# Side-chain changes in a minibinder against a Flavobacterium thioredoxin-like protein

The target was a thioredoxin-like protein from Flavobacterium.

Target sequence: MKTTAIVVLMLFAGSAFGQWQSDLKAAIKEASATDKKVLLYFTGGEDCENCIQLQQQVLETTEFLAYAREHFVLVRQDFLSKENLEENLLIVEKYNKDGFFPLVVIIGGNAKRIGQIGVYQNETPGQYIDKLRALAH

The starting design was an 88-residue minibinder.

Starting sequence: GLSKKLREEFVKFVKDILKEMPLSKEDKDEILKMLENEDDDAEAFIKVYKKLSSLFNKKAKKGEKNFPFRKFVKEFLKFLKKYLKEKQ

Modelled complex:
Amino acid sequence: MKTTAIVVLMLFAGSAFGQWQSDLKAAIKEASATDKKVLLYFTGGEDCENCIQLQQQVLETTEFLAYAREHFVLVRQDFLSKENLEENLLIVEKYNKDGFFPLVVIIGGNAKRIGQIGVYQNETPGQYIDKLRALAH
Amino acid sequence: GLSKKLREEFVKFVKDILKEMPLSKEDKDEILKMLENEDDDAEAFIKVYKKLSSLFNKKAKKGEKNFPFRKFVKEFLKFLKKYLKEKQ
Repeated sequence: MKTTAIVVLMLFAGSAFGQWQSDLKAAIKEASATDKKVLLYFTGGEDCENCIQLQQQVLETTEFLAYAREHFVLVRQDFLSKENLEENLLIVEKYNKDGFFPLVVIIGGNAKRIGQIGVYQNETPGQYIDKLRALAH
Repeated sequence: GLSKKLREEFVKFVKDILKEMPLSKEDKDEILKMLENEDDDAEAFIKVYKKLSSLFNKKAKKGEKNFPFRKFVKEFLKFLKKYLKEKQ
């Protein structure tokens, strides 16, 4: 496993190779089948400075991805992207009713929200992982 | 394909919301330009929403808890539902 390959794939954006995916329904099914939870990340994209900071300082780091591999199926949702707008609207109404981003939502295999983390407060990967552990327990 | 009336209603809604938001004249003008410069209605709605959401996120990061953005989100989602019904 080469760190360079993972970093290059993340720099080109789109669906993450290996961990980040865009299909929430498939992710919930996988989480249920593997006794994991879903981590659903709502991003505002290029115009969201706080989203970019969260991604670069936590969500794309090797420390976070190593932790997440053991506990979550990772889903990235571009908030209301034009592609699949009808499906994206249904997801937003269920898991992000207030329309904020960034928003990280923890979802159980039964599709119910367990907890969430809102505005990024410049936590380190370790501090952010600690917040996730507290929500999952 | 969106009816001219729905686009006009959205523009009015945005102008009304901007009057109530604590935004600079420069930010308000930029948002209105986004509406003028985008011919695709869905793209225009989403661009305006993302810009407004980003601006309010900066205020929430500074500790504003009862963010007045919630009413905007509810009304915006109603416009999106109406848009999708007209497209179908």

The target's site combined a helical face bearing Leu85, Leu89 and Glu93 with loops around Asp47, Lys82, Asp98 to Phe101, and Val119. The binder approached it mainly through its third and fourth helices. All structures and effects were computed, and none was confirmed by experiment. Each variant was built on, and compared with, the best design so far, termed the incumbent.

## K81M

Carrying K81M, the binder was predicted to bind less well than the starting design, which remained the incumbent. Lys81, on the binder's fourth helix, had formed a salt bridge with the target's Glu93. Uncharged methionine only grazed that residue, and the lost pairing plausibly contributed.

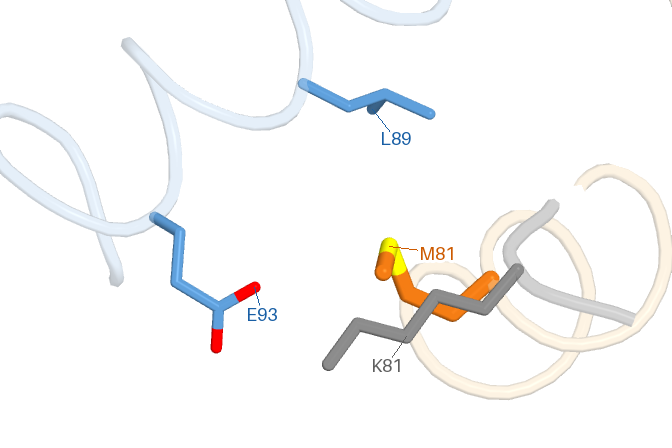
K81M beside the target's Leu89 and Glu93, with the old side chain gray, the new one orange and target residues blue. Dashes in these pictures mark polar contacts in a single prediction; the text follows the consensus of the predictions, so the two can differ.

## I46F

I46F neither helped nor hurt predicted binding and was set aside. On the binder's third helix, Ile46 had rested against the target's Leu80 and Lys82. The larger phenylalanine also reached Leu85, without evident benefit.

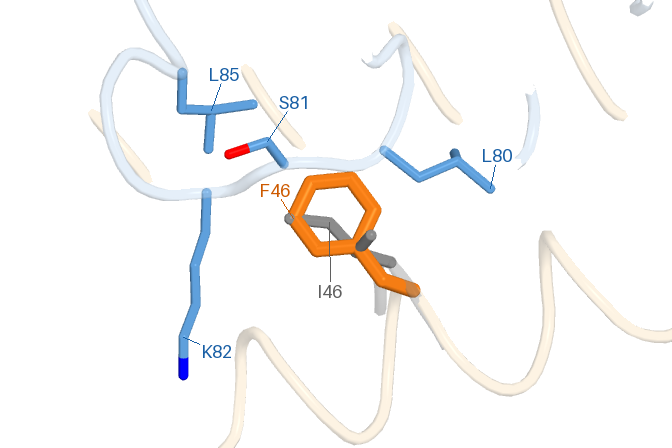
I46F with the target's Leu80, Lys82 and Leu85.

## S54N and K81R

Modelled binding improved after S54N and K81R, and this variant became the incumbent. Arg81 kept the salt bridge to the target's Glu93 and added contact with Leu89. On the third helix, Asn54 lost the hydrogen bond that serine had made to the target's Asp47 backbone. The contacts pointed toward arginine, but neither change was isolated.

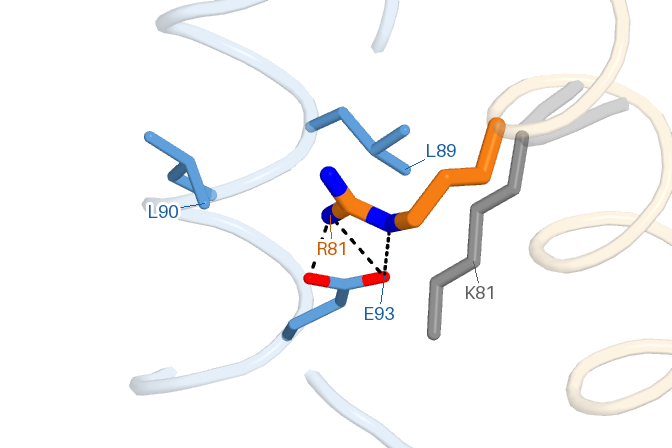
K81R with the target's Leu89, Leu90 and Glu93.

## N57V

The prediction for N57V was no change, and the incumbent stood. Asn57, on the binder's third helix, had only brushed the target's Phe101. Valine lay against the target's Asn50 and Val119 instead, a nonpolar contact that apparently added little.

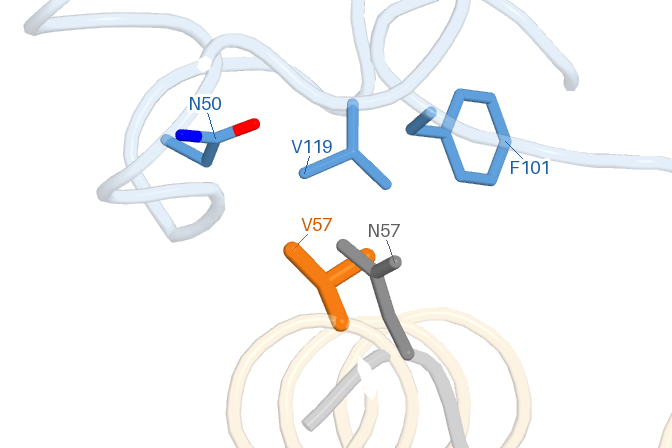
N57V with the target's Asn50, Phe101 and Val119.

## F76Y

With F76Y, expected binding was unchanged, and the change was not kept. The binder's Phe76, on the fourth helix, had leaned on the target's Leu80. Tyrosine made weaker contact and its hydroxyl found no target partner, suggesting that little depended on this contact.

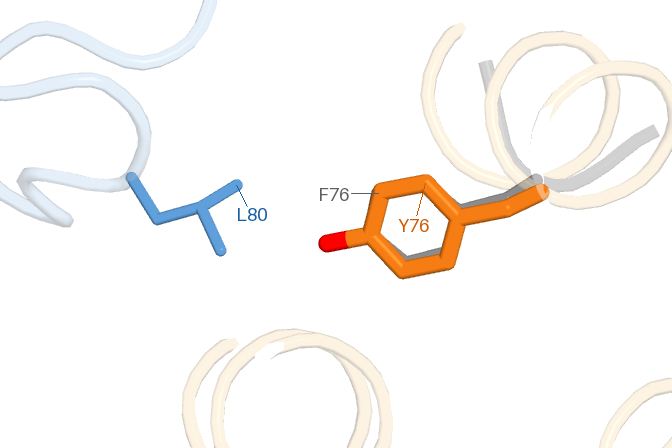
F76Y beside the target's Leu80.

## R81Q

R81Q hurt predicted binding and was discarded. Neutral glutamine hydrogen-bonded to the target's Glu93 but gave up both the salt bridge and arginine's contact with Leu89. As with methionine, an uncharged side chain seemed a poorer partner for the carboxylate.

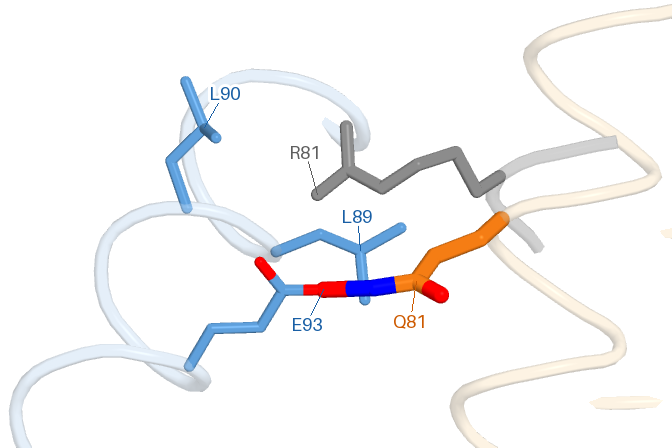
R81Q with the target's Leu89, Leu90 and Glu93.

## L77S and L84F

Computed binding deteriorated after L77S and L84F, both on the fourth helix, and neither was retained. Ser77 traded leucine's hydrophobic contacts with the target's Leu89 and Val92 for a hydrogen bond to Glu93, while Phe84 still met Leu85 and Glu86. The binder's Tyr49 also lost its hydrogen bond to the target's Gly99 backbone. Poorer nonpolar coverage was one possible cause, though the changes were not separated.

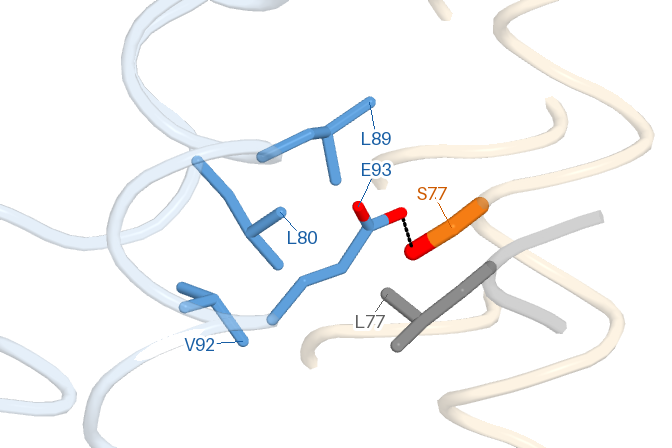
L77S with the target's Leu89, Val92 and Glu93.

## S53N

The prediction for S53N was a gain, making it the new incumbent. Ser53, on the binder's third helix, had simply touched the target's Phe101. Asparagine preserved that contact and added a hydrogen bond to the Phe101 backbone, probably because its longer amide side chain could reach the main chain. The binder's Lys50 also gained a salt bridge to the target's Asp47.

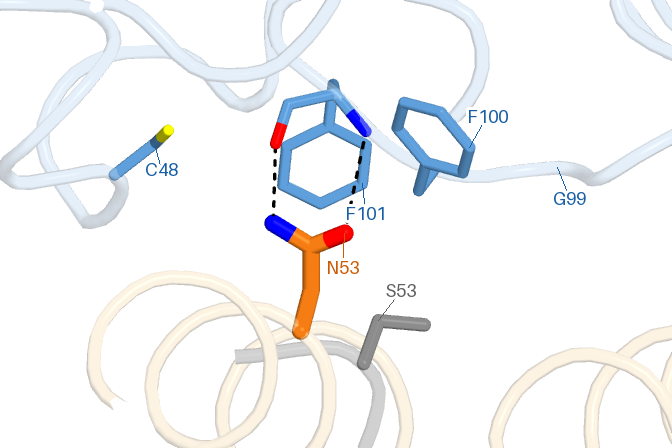
S53N with the target's Gly99, Phe100 and Phe101.

## Y49F

Carrying Y49F, the binder was predicted to be impaired, so tyrosine stayed. Phenylalanine at this third-helix position preserved the ring contacts with the target's Phe79, Leu80 and Phe101 but lost the hydrogen bond to the Gly99 backbone. Since only a hydroxyl was removed, that bond was the likely source of the difference.

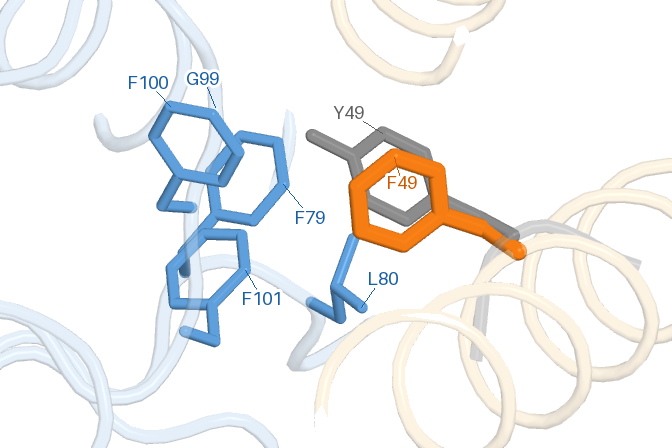
Y49F with the target's Phe79, Leu80, Gly99 and Phe101.

## K50I and F69P

Together, K50I and F69P neither helped nor hurt modelled binding and were not adopted. On the third helix, Ile50 touched the target's Asp47 and Phe101 but lacked lysine's salt bridge to Asp47 and hydrogen bond to the Gly44 backbone. On the fourth, Pro69 lost phenylalanine's contact with the target's Phe100. The contacts did not explain why these losses were tolerated.

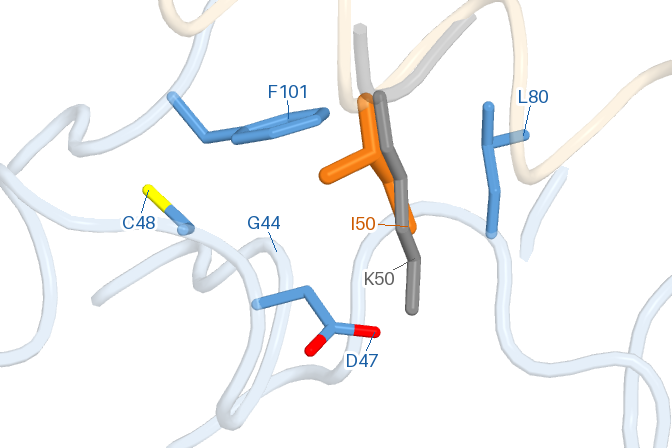
K50I with the target's Gly44, Asp47, Leu80 and Phe101.

## N53A and A60V

Predicted binding declined after N53A and A60V, leaving the incumbent in place. Ala53 still touched the target's Phe101 but could not hydrogen-bond to its backbone. Further along the third helix, the bulkier Val60 failed to hold alanine's contact with the target's Val119. Either loss could have been responsible.

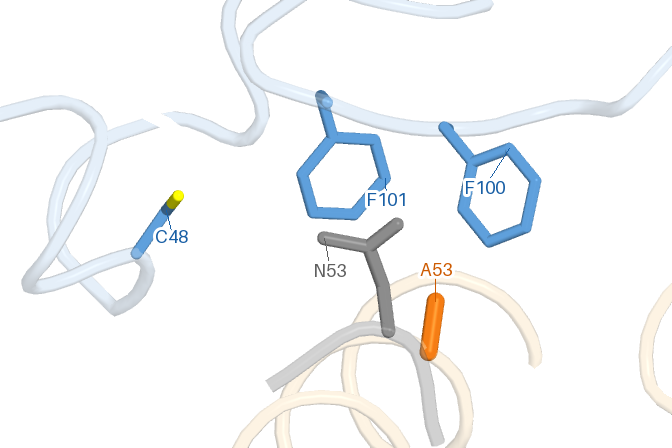
N53A with the target's Cys48, Phe100 and Phe101.

## Y49R and L84F

The prediction for Y49R with L84F was a large loss, and the pair was rejected. The binder could not be placed reliably, so its new contacts were unknown. Arginine put a flexible, charged chain where tyrosine had met the target's Phe79, Leu80 and Phe101. Because an earlier variant with L84F had still docked, Y49R was the stronger suspect.

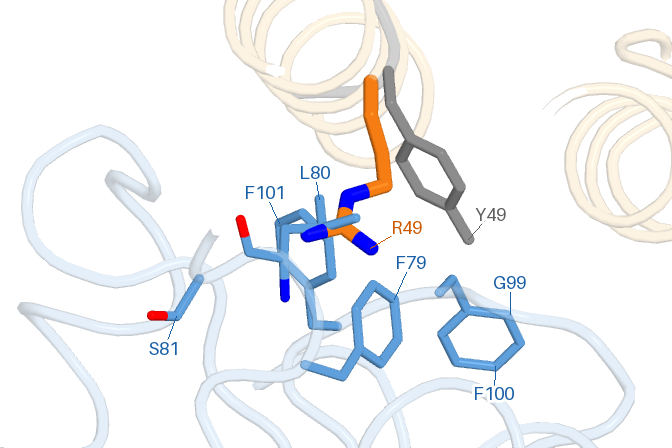
Y49R laid onto the earlier design's pose, with the target's Phe79, Leu80, Gly99 and Phe101.

## K61Q and R81G

With K61Q and R81G, expected binding was unchanged, and the incumbent was retained. On the third helix, Gln61 kept a hydrogen bond to the target's Gln53 and exchanged lysine's contacts with Asn122 and Val119 for a bond to the Tyr120 backbone. Gly81 abandoned Glu93, while the binder's Lys58 gained a salt bridge to the target's Glu49. The new interactions may have compensated; in any case, a positive charge at position 81 was not indispensable.

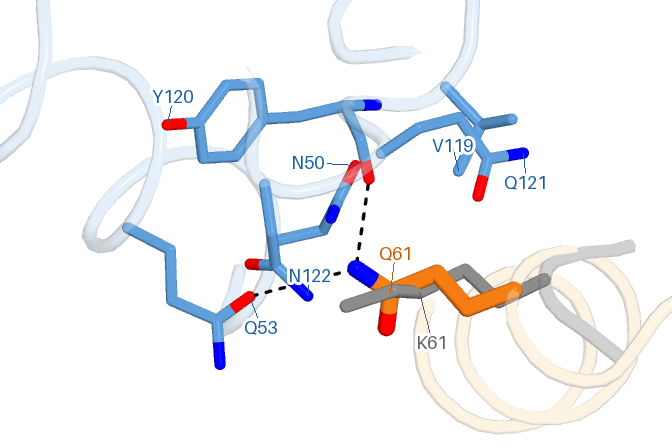
K61Q with the target's Gln53, Val119, Tyr120 and Asn122.

## Y49L and N53W

Y49L with N53W severely hurt predicted binding and was discarded. Leu49 scarcely reached the target's Leu80, and Trp53 lay against Leu80 and Phe101. The backbone hydrogen bonds to the target's Gly99 and Phe101 both disappeared, and the binder shifted position. Hydrophobic bulk apparently could not replace those directional bonds.

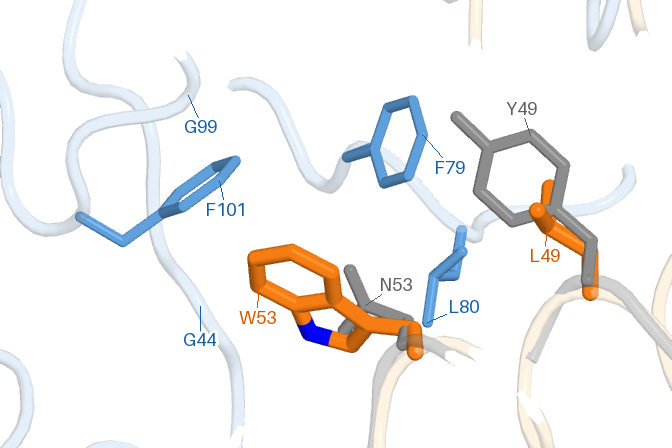
Y49L and N53W, with the old binder laid onto the new pose, near the target's Phe79, Leu80, Gly99 and Phe101.

## I46F and V73F

Computed binding improved after I46F and V73F, and both entered the incumbent. Phe46 again extended to the target's Leu85. On the fourth helix, Val73 had touched the target's Asp98 and Gly99, whereas phenylalanine also reached Phe79 and Val92. As I46F alone had been neutral in an earlier background, fuller coverage of this hydrophobic patch by Phe73 was the likelier cause, although V73F was never tested singly.

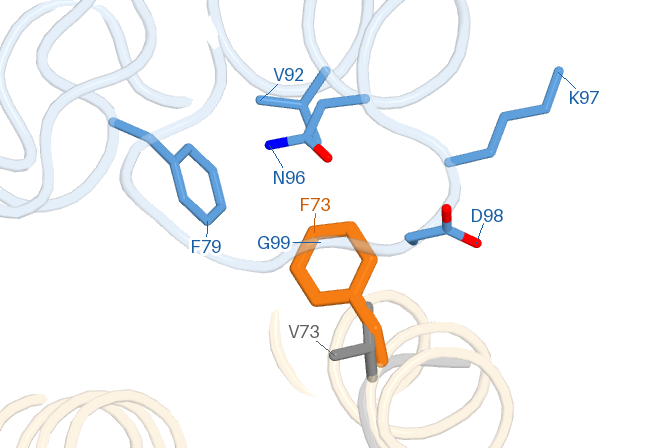
V73F with the target's Phe79, Val92, Asp98 and Gly99.

## L77V

The prediction for L77V was no change, so leucine stayed. By this stage the binder's Leu77 only skimmed the target's Phe79, Leu89 and Glu93. Valine sat more firmly against the latter two, and either aliphatic side chain seemed adequate.

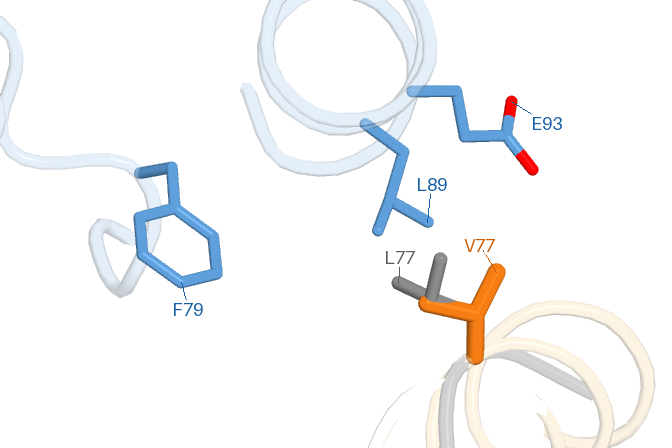
L77V with the target's Phe79, Leu89 and Glu93.

## N53D and F69Y

Carrying N53D and F69Y, the binder was predicted to be greatly impaired, and the incumbent stood. Asp53 lost the hydrogen bond to the target's Phe101 backbone, perhaps because a carboxylate lacks asparagine's donor group. Tyr69 left the target's Phe100 and bonded to the Gly99 backbone, while the binder's Tyr49 lost its own bond there. The contributions of the two changes could not be separated.

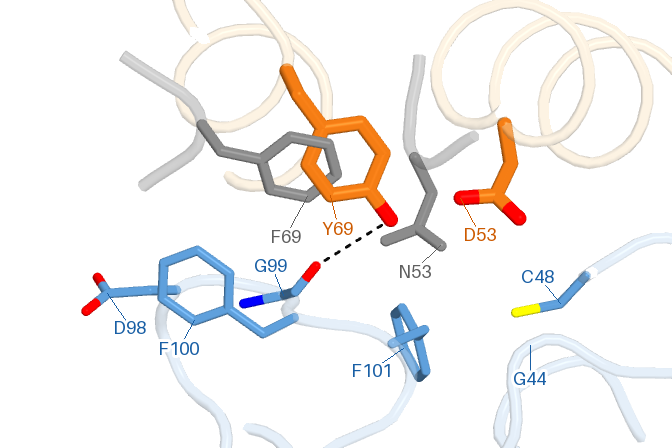
N53D and F69Y with the target's Gly99, Phe100 and Phe101.

## The final design

The best design was the variant that introduced I46F and V73F, which also carried S53N, S54N and K81R. It was predicted to bind far better than the starting design, with a confidently modelled interface.

Final sequence: GLSKKLREEFVKFVKDILKEMPLSKEDKDEILKMLENEDDDAEAFFKVYKKLNNLFNKKAKKGEKNFPFRKFFKEFLKFLRKYLKEKQ

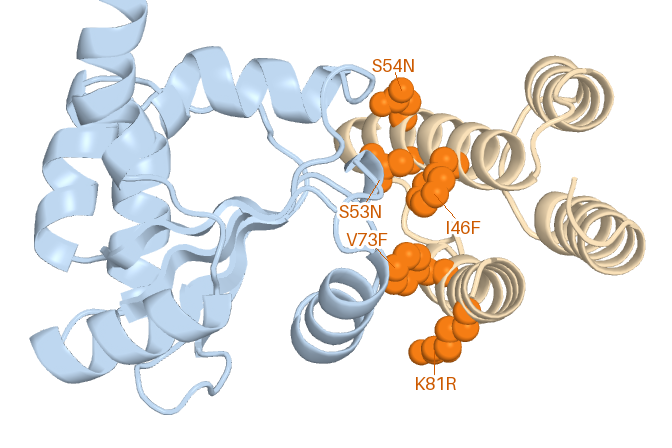
The final complex, with the target pale blue, the binder pale orange and side chains that differ from the start as orange spheres.

## What the predictions favored

The predictions favored a binder that hydrogen-bonded to the backbone of the target's Gly99 to Phe101 loop while covering the neighboring hydrophobic surface. Binder position 49 called for tyrosine, with both ring and hydroxyl, and position 53 for asparagine. These preferences were the best supported, each resting on a single change. Less directly, the results favored phenylalanine at binder position 73, against the target's Phe79 and Val92, and a long basic side chain at 81, facing Glu93.

Binder positions 46, 57 and 76 tolerated the substitutions tried, and 77 accepted leucine or valine. The changes to avoid were those that removed the backbone hydrogen bonds from positions 49 and 53, along with methionine or glutamine at 81. Serine at 77, valine at 60, tyrosine at 69 and phenylalanine at 84 also warranted caution, although each appeared only alongside another change.